# Antibody Fv variants against ribosomal protein bS20

The target is bacterial small ribosomal subunit protein bS20.

Target sequence: MANHRSAEKRDRQSIKRRERNRSRVSRLRTQIKKLRAAVEAGEQDKAREMLPGTLGLIDRTAQKGAIHANAAARRKSRLTKLVQGAQG

Starting Fv, with heavy (HC) and light (LC) chains each numbered sequentially: VH: QVQLVQSGAEVKKPGASVKVSCKASGYTFDDAYMNWVRQATGQGLEWMGWMFPKYGVAGYAQKFQGRVTMTRNTSISTAYMELSSLRSEDTAVYYCAREPYRYSGGRYYGMDVWGQGTTVTVSS VL: QSVLTQPPSVSAAPGQKVTISCSGSSSNIRLNFVYWYQQLPGTAPKLLIYSNNKRPSGIPDRFSGSKSGTSATLGITGLQTGDEADYYCGTWDSALGNGKVFGGGTKLTVL

Computed backbone of the complex, before any changes:
């Protein structure tokens, strides 16, 4: 009886955590798509305006554990290079 | 008042490296990009790259890719540009220039504050 | 050779008006803001015009900017001897590897 209640509570908390993480990753992916679209259109001023907010979102998503720190670092480096149009 | 103060002049031999510092004051260091621009004597301006100090992420012009590294130390509000494998063609004045990215009222200010410049001379 | 083309020099007498052109392309000026920088002899560049036609605080209204298609223009009225400087246009170029680009500069002589 008590083991079932504890397992059910852990299950509910696990489901909520997964849904929050999926939402965070989806939001991040959408923002990155908008940033990439601006770059592809050649609208660097728009992309440059969006970059700080996008980098902040990557950091918050990693801080919440929804993406790994290594993936966050790679994504930030690639997006910065993309927005500047420079290789590096 | 917003100010960028750069390190002093450098004389280098071909093949060496140089690291120029740029200390910022009068604003929140993390609230602006830091650009690096150079100018050879009697020549125009040449953009080398920029970096986003808050996250330590840099982007470089293709011409300098592989030879330039832009870093910062946020605790002392200082940006750095290091150029390696120096050639005589790298003789120039090197500027840091901040570029605010906080959007307000449809305004995007460009490189609005420049350092005083650092002369780097590369000679045999 | 610059991605953005400016005349190498212009000159006029005190009190007169000049314009400085900046010719670019569909990969730069058409898509992105144009900035103008003034460089007085022996000094660092100074931002003169941002976002095509806007002046930072402290820049008098005799300096103006405009943009049409792939070209931009800096206008200076009421010329003073203190305006003698090099003037650079700058913008983002979306062509591969370029990033920020500047014009070759225009030397203004006030005679």
């Amino acid at each position: 009886m008590a083991n079932h209640r504890s397992a059910e509570k852990r299950d509910r908390q696990s489901i909520k955590r997964r849904e929050r993480n999926r939402s965070r990753v989806s939001r991040l992916r959408t923002q990155i798509k908008k940033l990439r679209a601006a770059v592809e259109a050649g609208e660097q001023d728009k992309a440059r305006e969006m970059l700080p907010g996008t980098l902040g979102l990557i950091d918050r998503t990693a801080q919440k554990g929804a993406i790994h720190a290594n993936a966050a670092a790679r994504r930030k480096s690639r997006l910065t290079k993309l927005v500047q149009g420079a290789q590096g | 008042q917003v100010q960028l103060v750069q390190s002093g002049a450098e004389v280098k031999k071909p093949g060496a490296s140089v690291k120029v510092s740029c200390k910022a004051s009068g604003y929140t260091f993390d609230d602006a990009y830091m650009n690096w621009v150079r100018q050879a004597t009697g020549q125009g301006l040449e953009w080398m790259g920029w970096m986003f100090p808050k996250y330590g992420v840099a982007g470089y012009a293709q011409k300098f890719q592989g030879r330039v590294t832009m870093t910062r130390n946020t605790s002392i509000s200082t940006a750095y540009m290091e150029l390696s494998s120096l050639r005589s063609e790298d003789t120039a004045v090197y500027y840091c220039a901040r570029e605010p990215y906080r959007y307000s009222g449809g305004r995007y200010y460009g490189m609005d504050v420049w350092g005083q410049g650092t002369t780097v001379t590369v000679s045999s | 050779q610059s991605v953005l083309t400016q005349p190498p020099s212009v000159s006029a007498a005190p009190g007169q008006k000049v314009t400085i052109s900046c010719s670019g392309s569909s990969s730069n000026i058409r898509l992105n803001f144009v900035y103008w920088y003034q460089q007085l002899p022996g000094t660092a560049p100074k931002l003169l015009i941002y976002s095509n036609n806007k002046r930072p605080s402290g820049i008098p209204d005799r300096f103006s900017g405009s943009k049409s298609g792939t070209s931009a223009t800096l206008g200076i009225t009421g010329l003073q001897t203190g305006d003698e400087a090099d003037y650079y246009c700058g913008t983002w170029d979306s062509a591969l590897g370029n990033g920020k680009v500047f014009g070759g500069g225009t030397k203004l002589t006030v005679l």

All structures and outcomes here are computed predictions, not measurements, and real binding may differ.

## 1. LC p.Trp92Tyr

LC Trp92, in CDR-L3, rests against target Gln44, Val83 and Gln84. Its replacement by tyrosine is predicted to be neutral, so the starting design remains the incumbent, the best so far and the basis for the next variant.

The smaller ring lies against target Gln44, Asp45 and Arg48. HC Trp50 picks up target Val83, while HC Gln65 loses target Gln87. These exchanges may roughly cancel.

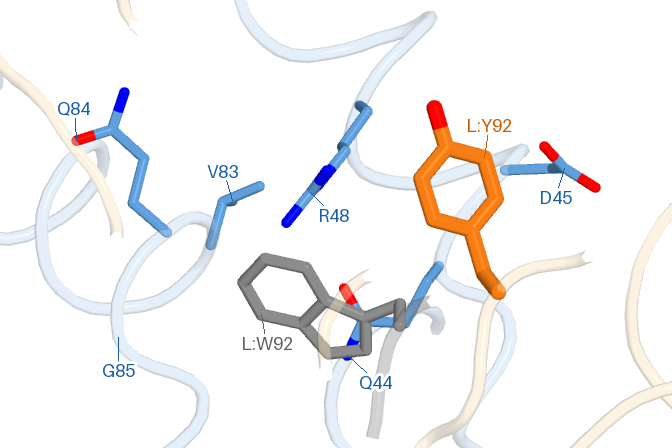
LC p.Trp92Tyr, with the old side chain in gray, the new one in orange, and target residues including Gln44, Asp45, Arg48 and Gln84 in blue. Only one of the repeated predictions is pictured each time, with dashes for its possible hydrogen bonds; the discussion ignores those that don't recur across predictions.

## 2. HC p.Phe52Leu

In CDR-H2, HC Phe52 contacts Pro52 and Leu55 on a target helix. Leucine here gives a predicted gain, and this variant becomes the incumbent.

The leucine meets target Leu51 and Pro52. HC Tyr55 adds a hydrogen bond to the target Pro52 backbone and packing against Gly56, and the HC Tyr60 backbone bonds to target Gln84. Contacts with target Lys76 and Gln87 go, as does the bond from HC Tyr108 to target Arg48. A smaller hydrophobic side chain may let the loop settle better against the helix.

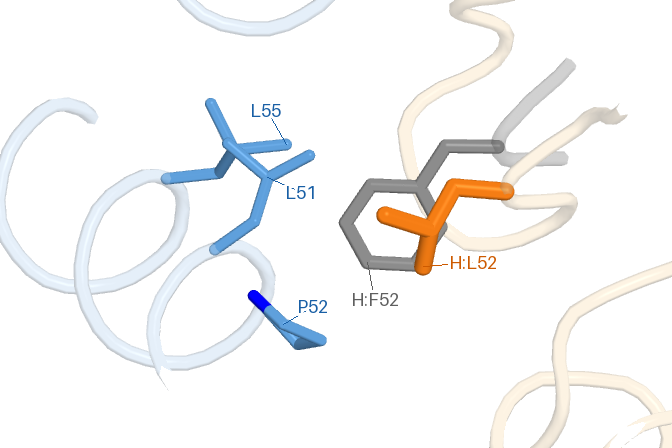
HC p.Phe52Leu beside target Leu51, Pro52 and Leu55.

## 3. LC p.Leu96Arg

LC Leu96 in CDR-L3 only grazes target Gly85. With arginine in its place, predicted affinity is about the same, and the incumbent stays.

The arginine makes no stable target contact, so its charge probably has little to act on.

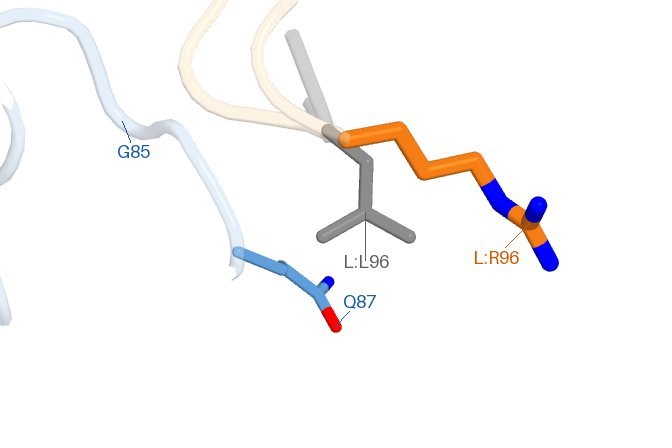
LC p.Leu96Arg with target Gly85 and Gln87.

## 4. HC p.Gly59Ile

HC Gly59 in CDR-H2 lies just within reach of target Thr80 and Gln84. Isoleucine is predicted to be strongly deleterious and is not kept.

The model cannot place this variant on the target with confidence, so there are no new contacts to interpret. A branched side chain may not fit here, or the loop may need the backbone freedom of glycine.

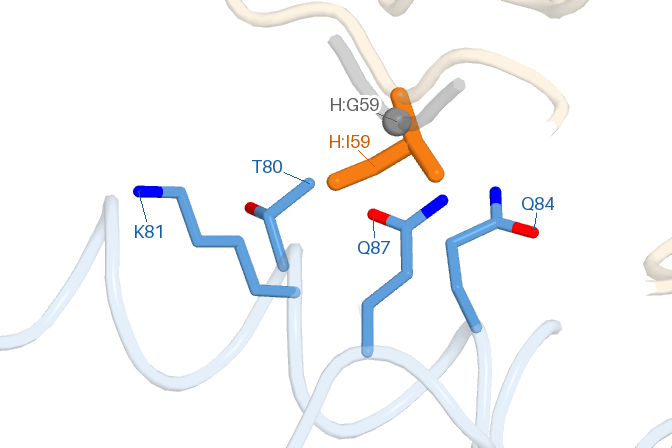
HC p.Gly59Ile with target Thr80, Lys81, Gln84 and Gln87.

## 5. LC p.Asn32Tyr

LC Asn32 in CDR-L1 hydrogen-bonds to the backbone of target Gly42, Gln44 and Asp45, where a loop enters a helix. The tyrosine variant is less likely to bind, by the model, and is set aside.

Tyrosine leans on target Gln44 without those bonds. LC Ser94 loses target Gln44, although HC Tyr103 gains target Glu49. A compact amide can both donate and accept hydrogen bonds, and probably fits this exposed backbone in a way the long ring cannot.

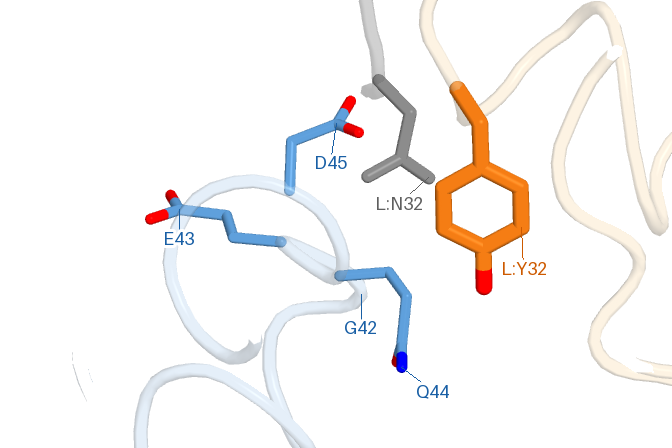
LC p.Asn32Tyr beside target Gly42, Glu43, Gln44 and Asp45.

## 6. LC p.Ser94Tyr

LC Ser94 in CDR-L3 touches target Gly42 and Gln44. Enlarging it to tyrosine brings no clear predicted change, and the incumbent holds.

Both contacts persist, and the residue's backbone bonds to that of target Ala86, while HC Leu52 loses target Leu51. The ring itself appears to add little.

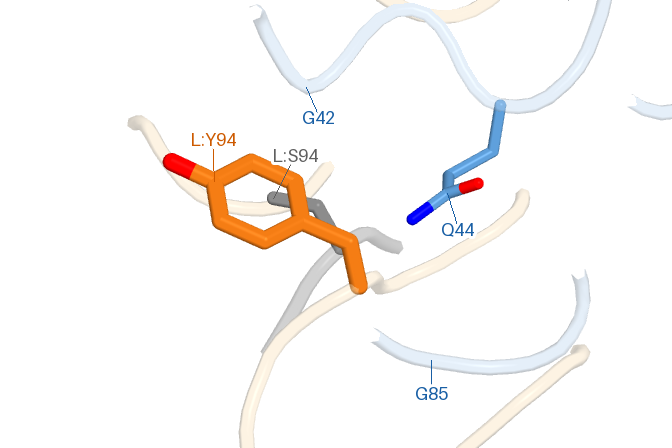
LC p.Ser94Tyr with target Gly42, Gln44 and Gly85.

## 7. LC p.Ser94His

The same LC serine, against target Gly42 and Gln44, now becomes histidine. This replacement is predicted to be neutral, so serine stays.

Like tyrosine, histidine keeps both contacts and forms a backbone bond with target Ala86. The similar results for three residues suggest that this packing depends little on the side chain.

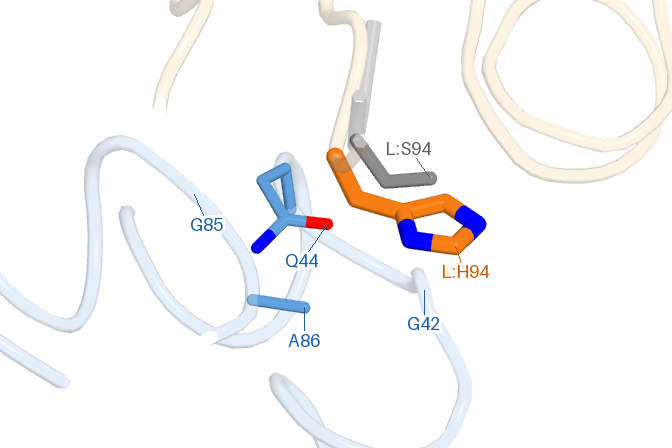
LC p.Ser94His with target Gly42, Gln44, Gly85 and Ala86.

## 8. HC p.Tyr33Met

HC Tyr33 in CDR-H1 forms a hydrogen bond with the backbone of target Arg48. Predicted affinity decreases with methionine, and the incumbent keeps its tyrosine.

Methionine lies against target Arg48 but has no hydroxyl to donate the bond. Nonpolar contact alone apparently does not make up for the lost ring and polar anchor.

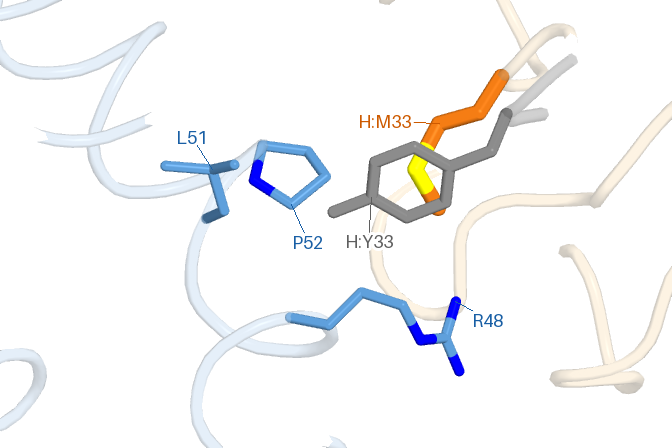
HC p.Tyr33Met beside target Arg48, Leu51 and Pro52.

## 9. LC p.Trp92Glu

In the incumbent, LC Trp92 contacts target Gln44, Arg48 and Gln84. The glutamate variant is about as likely to bind, by the model, and is not adopted.

Glutamate touches target Gln44 and Asp45 and forms a salt bridge with Arg48. Meanwhile, target Gln84 loses its packing with HC Trp47 and its hydrogen bond with HC Trp50. The new charge pair may just offset these losses, much as contacts are traded with tyrosine here.

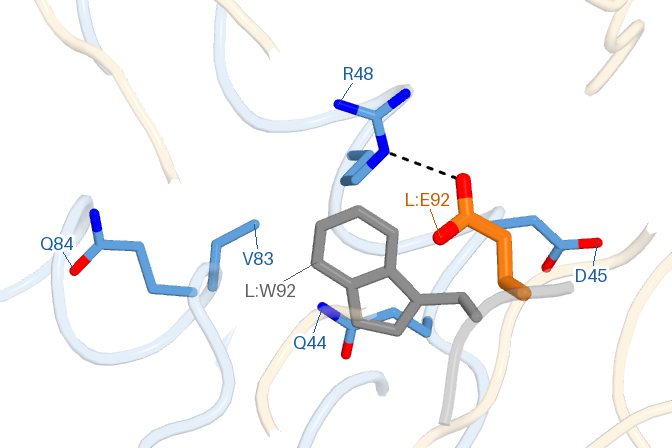
LC p.Trp92Glu among target Gln44, Asp45, Arg48, Val83 and Gln84.

## 10. HC p.Glu99Asp

HC Glu99 in CDR-H3 makes a salt bridge with target Arg48, and aspartate carries the same charge on a shorter side chain. The replacement is predicted to be beneficial and enters the incumbent.

Aspartate has no stable target contact in this structure. Elsewhere, LC Tyr35 bonds to target Asp45, LC Asn98 meets target Gln44, and HC Tyr103 meets target Glu49. HC Trp50 loses its packing with target Arg48 and its bond to Gln84, and HC Leu52 loses target Leu51. The benefit may be indirect, with the shorter acid letting the light chain sit more favorably.

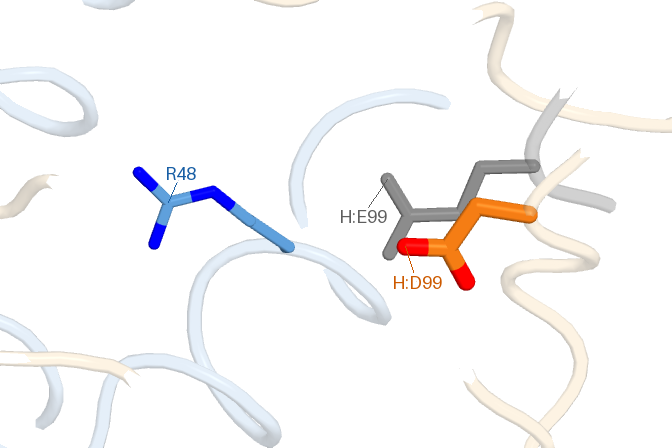
HC p.Glu99Asp with target Arg48.

## 11. LC p.Leu31Arg

LC Leu31 in CDR-L1 sits against Gly42 in a target loop. Arginine yields neither a predicted gain nor a loss, leaving the incumbent as it is.

The arginine only brushes target Ala41, Gly42 and Glu43, and a bond appears between the HC Tyr60 backbone and target Gln84. The leucine contact is probably a minor one.

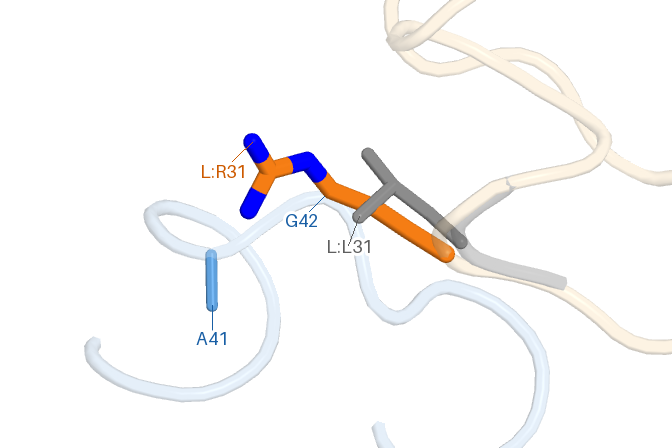
LC p.Leu31Arg near target Ala41 and Gly42.

## 12. LC p.Lys100Phe

LC Lys100 in CDR-L3 has no persistent target contact in the incumbent. Predicted affinity increases when it becomes phenylalanine, and the variant takes over as incumbent.

Phenylalanine has no such contact either, so contacts do not explain the result. In the starting design the lysine lies near target Arg48, and removing its positive charge may ease repulsion. Better packing within the Fv is another possibility.

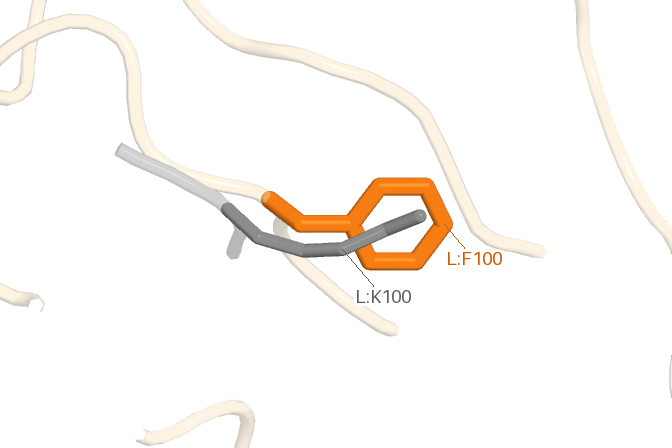
LC p.Lys100Phe, with no target residue near enough to show.

## 13. LC p.Leu31Arg

LC Leu31 still touches target Gly42, and arginine replaces it again, now alongside LC Phe100. The predicted effect is neutral, and leucine is retained.

This time arginine keeps the contact with target Gly42 and bonds to the Ala41 backbone, while HC Tyr101 gains target Glu49. A bond at the rim competes with water, which may limit its value.

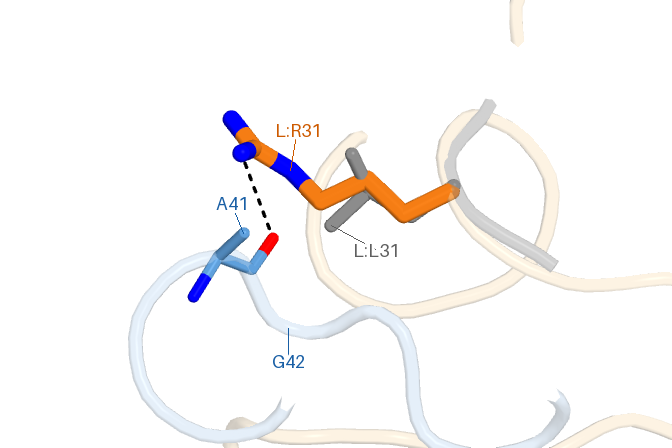
LC p.Leu31Arg beside target Ala41 and Gly42.

## 14. HC p.Tyr55Arg

HC Tyr55 in CDR-H2 covers target Pro52, Leu55 and Gly56 and hydrogen-bonds to the backbone of that proline and glycine. Changing it to arginine produces a predicted loss, so the incumbent stands.

Arginine contacts target Leu55 and Lys76 and forms a salt bridge with Asp59, but the backbone bonds are gone and its charge lies close to that of the lysine. The salt bridge probably cannot repay both the repulsion and the lost fit against the helix.

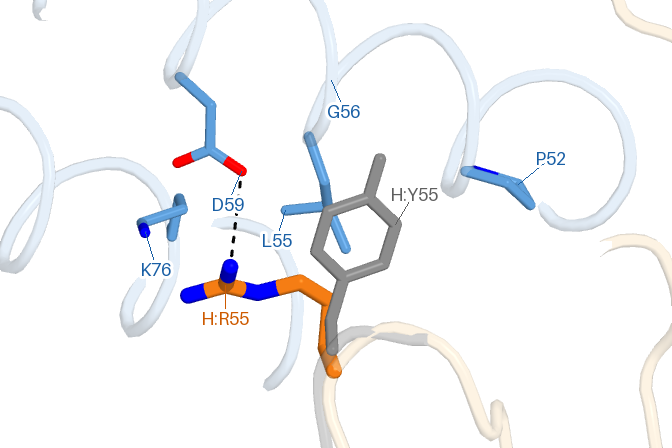
HC p.Tyr55Arg among target Pro52, Leu55, Gly56, Asp59 and Lys76.

## 15. HC p.Arg102Tyr

HC Arg102 in CDR-H3 makes only glancing contact with target Glu49. By the model, tyrosine leaves binding about equally likely, and it is not carried forward.

The tyrosine finds no steady partner on the target. Despite the opposite charges, the original pairing seems to contribute little.

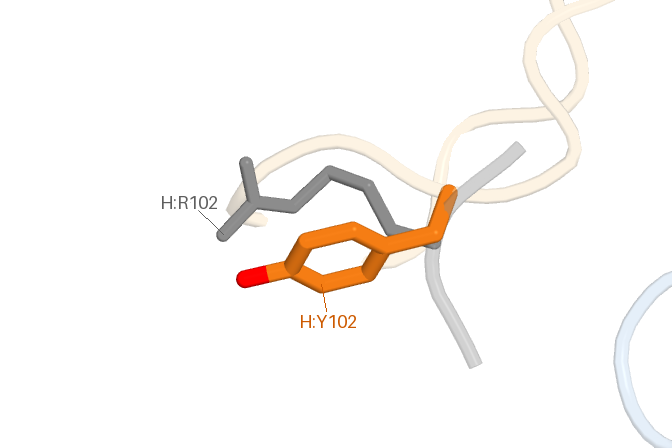
HC p.Arg102Tyr, with no target residue within drawing range.

## 16. HC p.Tyr103Asn

HC Tyr103, also in CDR-H3, rests on target Gly53. Asparagine is predicted to be neutral, and the incumbent is unchanged.

The shorter side chain gives up that contact and merely skims target Glu49, suggesting that the ring is dispensable here.

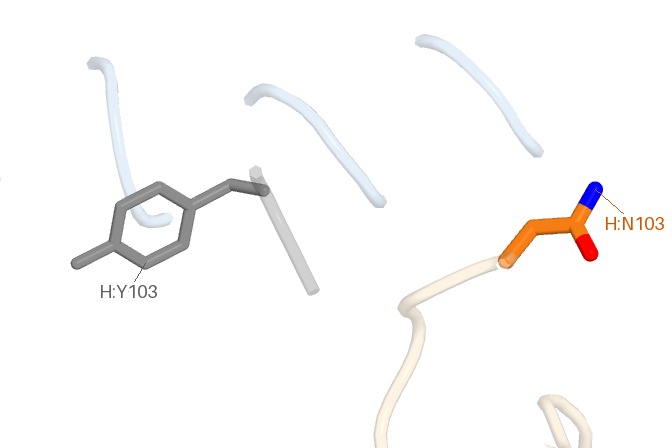
HC p.Tyr103Asn, with the old binder overlaid on the new pose and no target residue close enough to draw.

## 17. LC p.Phe33Tyr

LC Phe33 in CDR-L1 lies against target Asp45 and bonds to it through its own backbone. Predicted affinity holds steady with tyrosine, and phenylalanine remains.

Both interactions survive. They rely on features the two residues share, which likely explains why the added hydroxyl makes little difference.

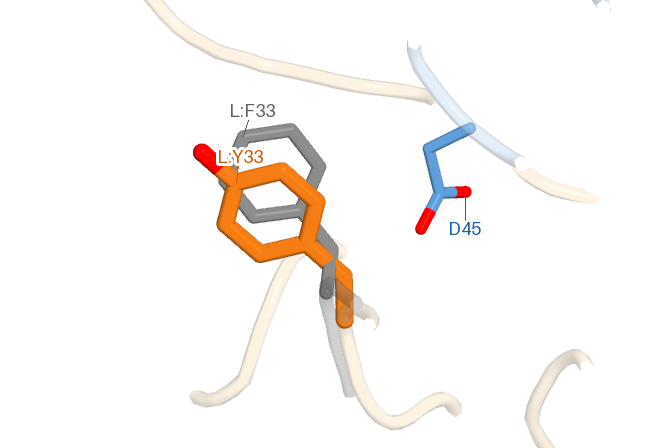
LC p.Phe33Tyr beside target Asp45.

## 18. HC p.Tyr103Lys

HC Tyr103, against target Gly53, is replaced by lysine. The model predicts no clear change, and the incumbent is kept.

Lysine makes only marginal contact with target Glu49 and forms no salt bridge. Together with the asparagine variant, this points to a tolerant position.

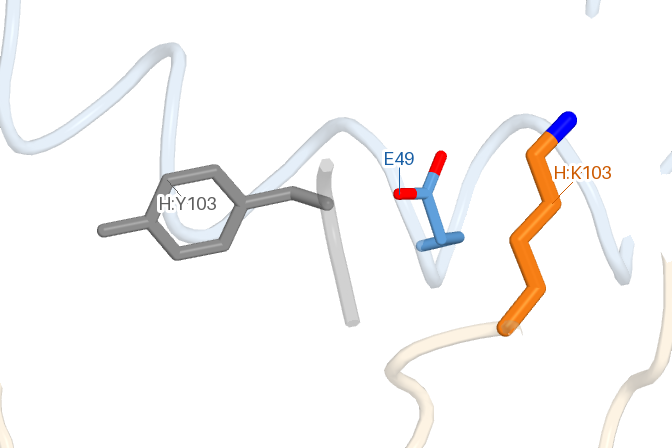
HC p.Tyr103Lys with target Glu49, the old binder overlaid on the new pose.

## The best design

The best variant carries HC p.Phe52Leu, HC p.Glu99Asp and LC p.Lys100Phe. It shows a large predicted gain over the starting design, and its interface is modelled with moderate confidence.

Final sequence: VH: QVQLVQSGAEVKKPGASVKVSCKASGYTFDDAYMNWVRQATGQGLEWMGWMLPKYGVAGYAQKFQGRVTMTRNTSISTAYMELSSLRSEDTAVYYCARDPYRYSGGRYYGMDVWGQGTTVTVSS VL: QSVLTQPPSVSAAPGQKVTISCSGSSSNIRLNFVYWYQQLPGTAPKLLIYSNNKRPSGIPDRFSGSKSGTSATLGITGLQTGDEADYYCGTWDSALGNGFVFGGGTKLTVL

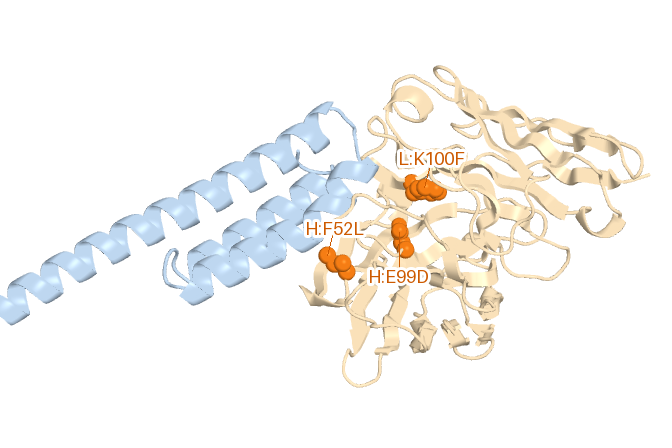
The whole final complex, with the target in pale blue, the binder in pale orange, and side chains that differ from the start as orange spheres.

## What this target wants from a binder

The predictions favor side chains that hydrogen-bond to the target's backbone: a small amide at LC 32 for target Gly42, Gln44 and Asp45, a tyrosine at HC 33 for target Arg48, and a tyrosine at HC 55 for target Pro52 and Gly56. The one replacement tried at each removes those bonds and gives a predicted loss.

Around target Arg48, they favor a short acid at HC 99, which does form a salt bridge in the final model, and phenylalanine over lysine at LC 100. Leucine is preferred to phenylalanine at HC 52, against target Pro52. HC Trp50 supplies packing against target Arg48, Leu51 and Gln84, while LC Phe33, Tyr35 and Trp92 engage target Asp45.

LC positions 31, 33, 92, 94 and 96 and HC positions 102 and 103 tolerate the replacements tried, without predicted benefit. The predictions disfavor branched bulk at HC Gly59, a positive charge at HC 55 beside target Lys76, and giving up the backbone hydrogen bonds in exchange for packing or a salt bridge.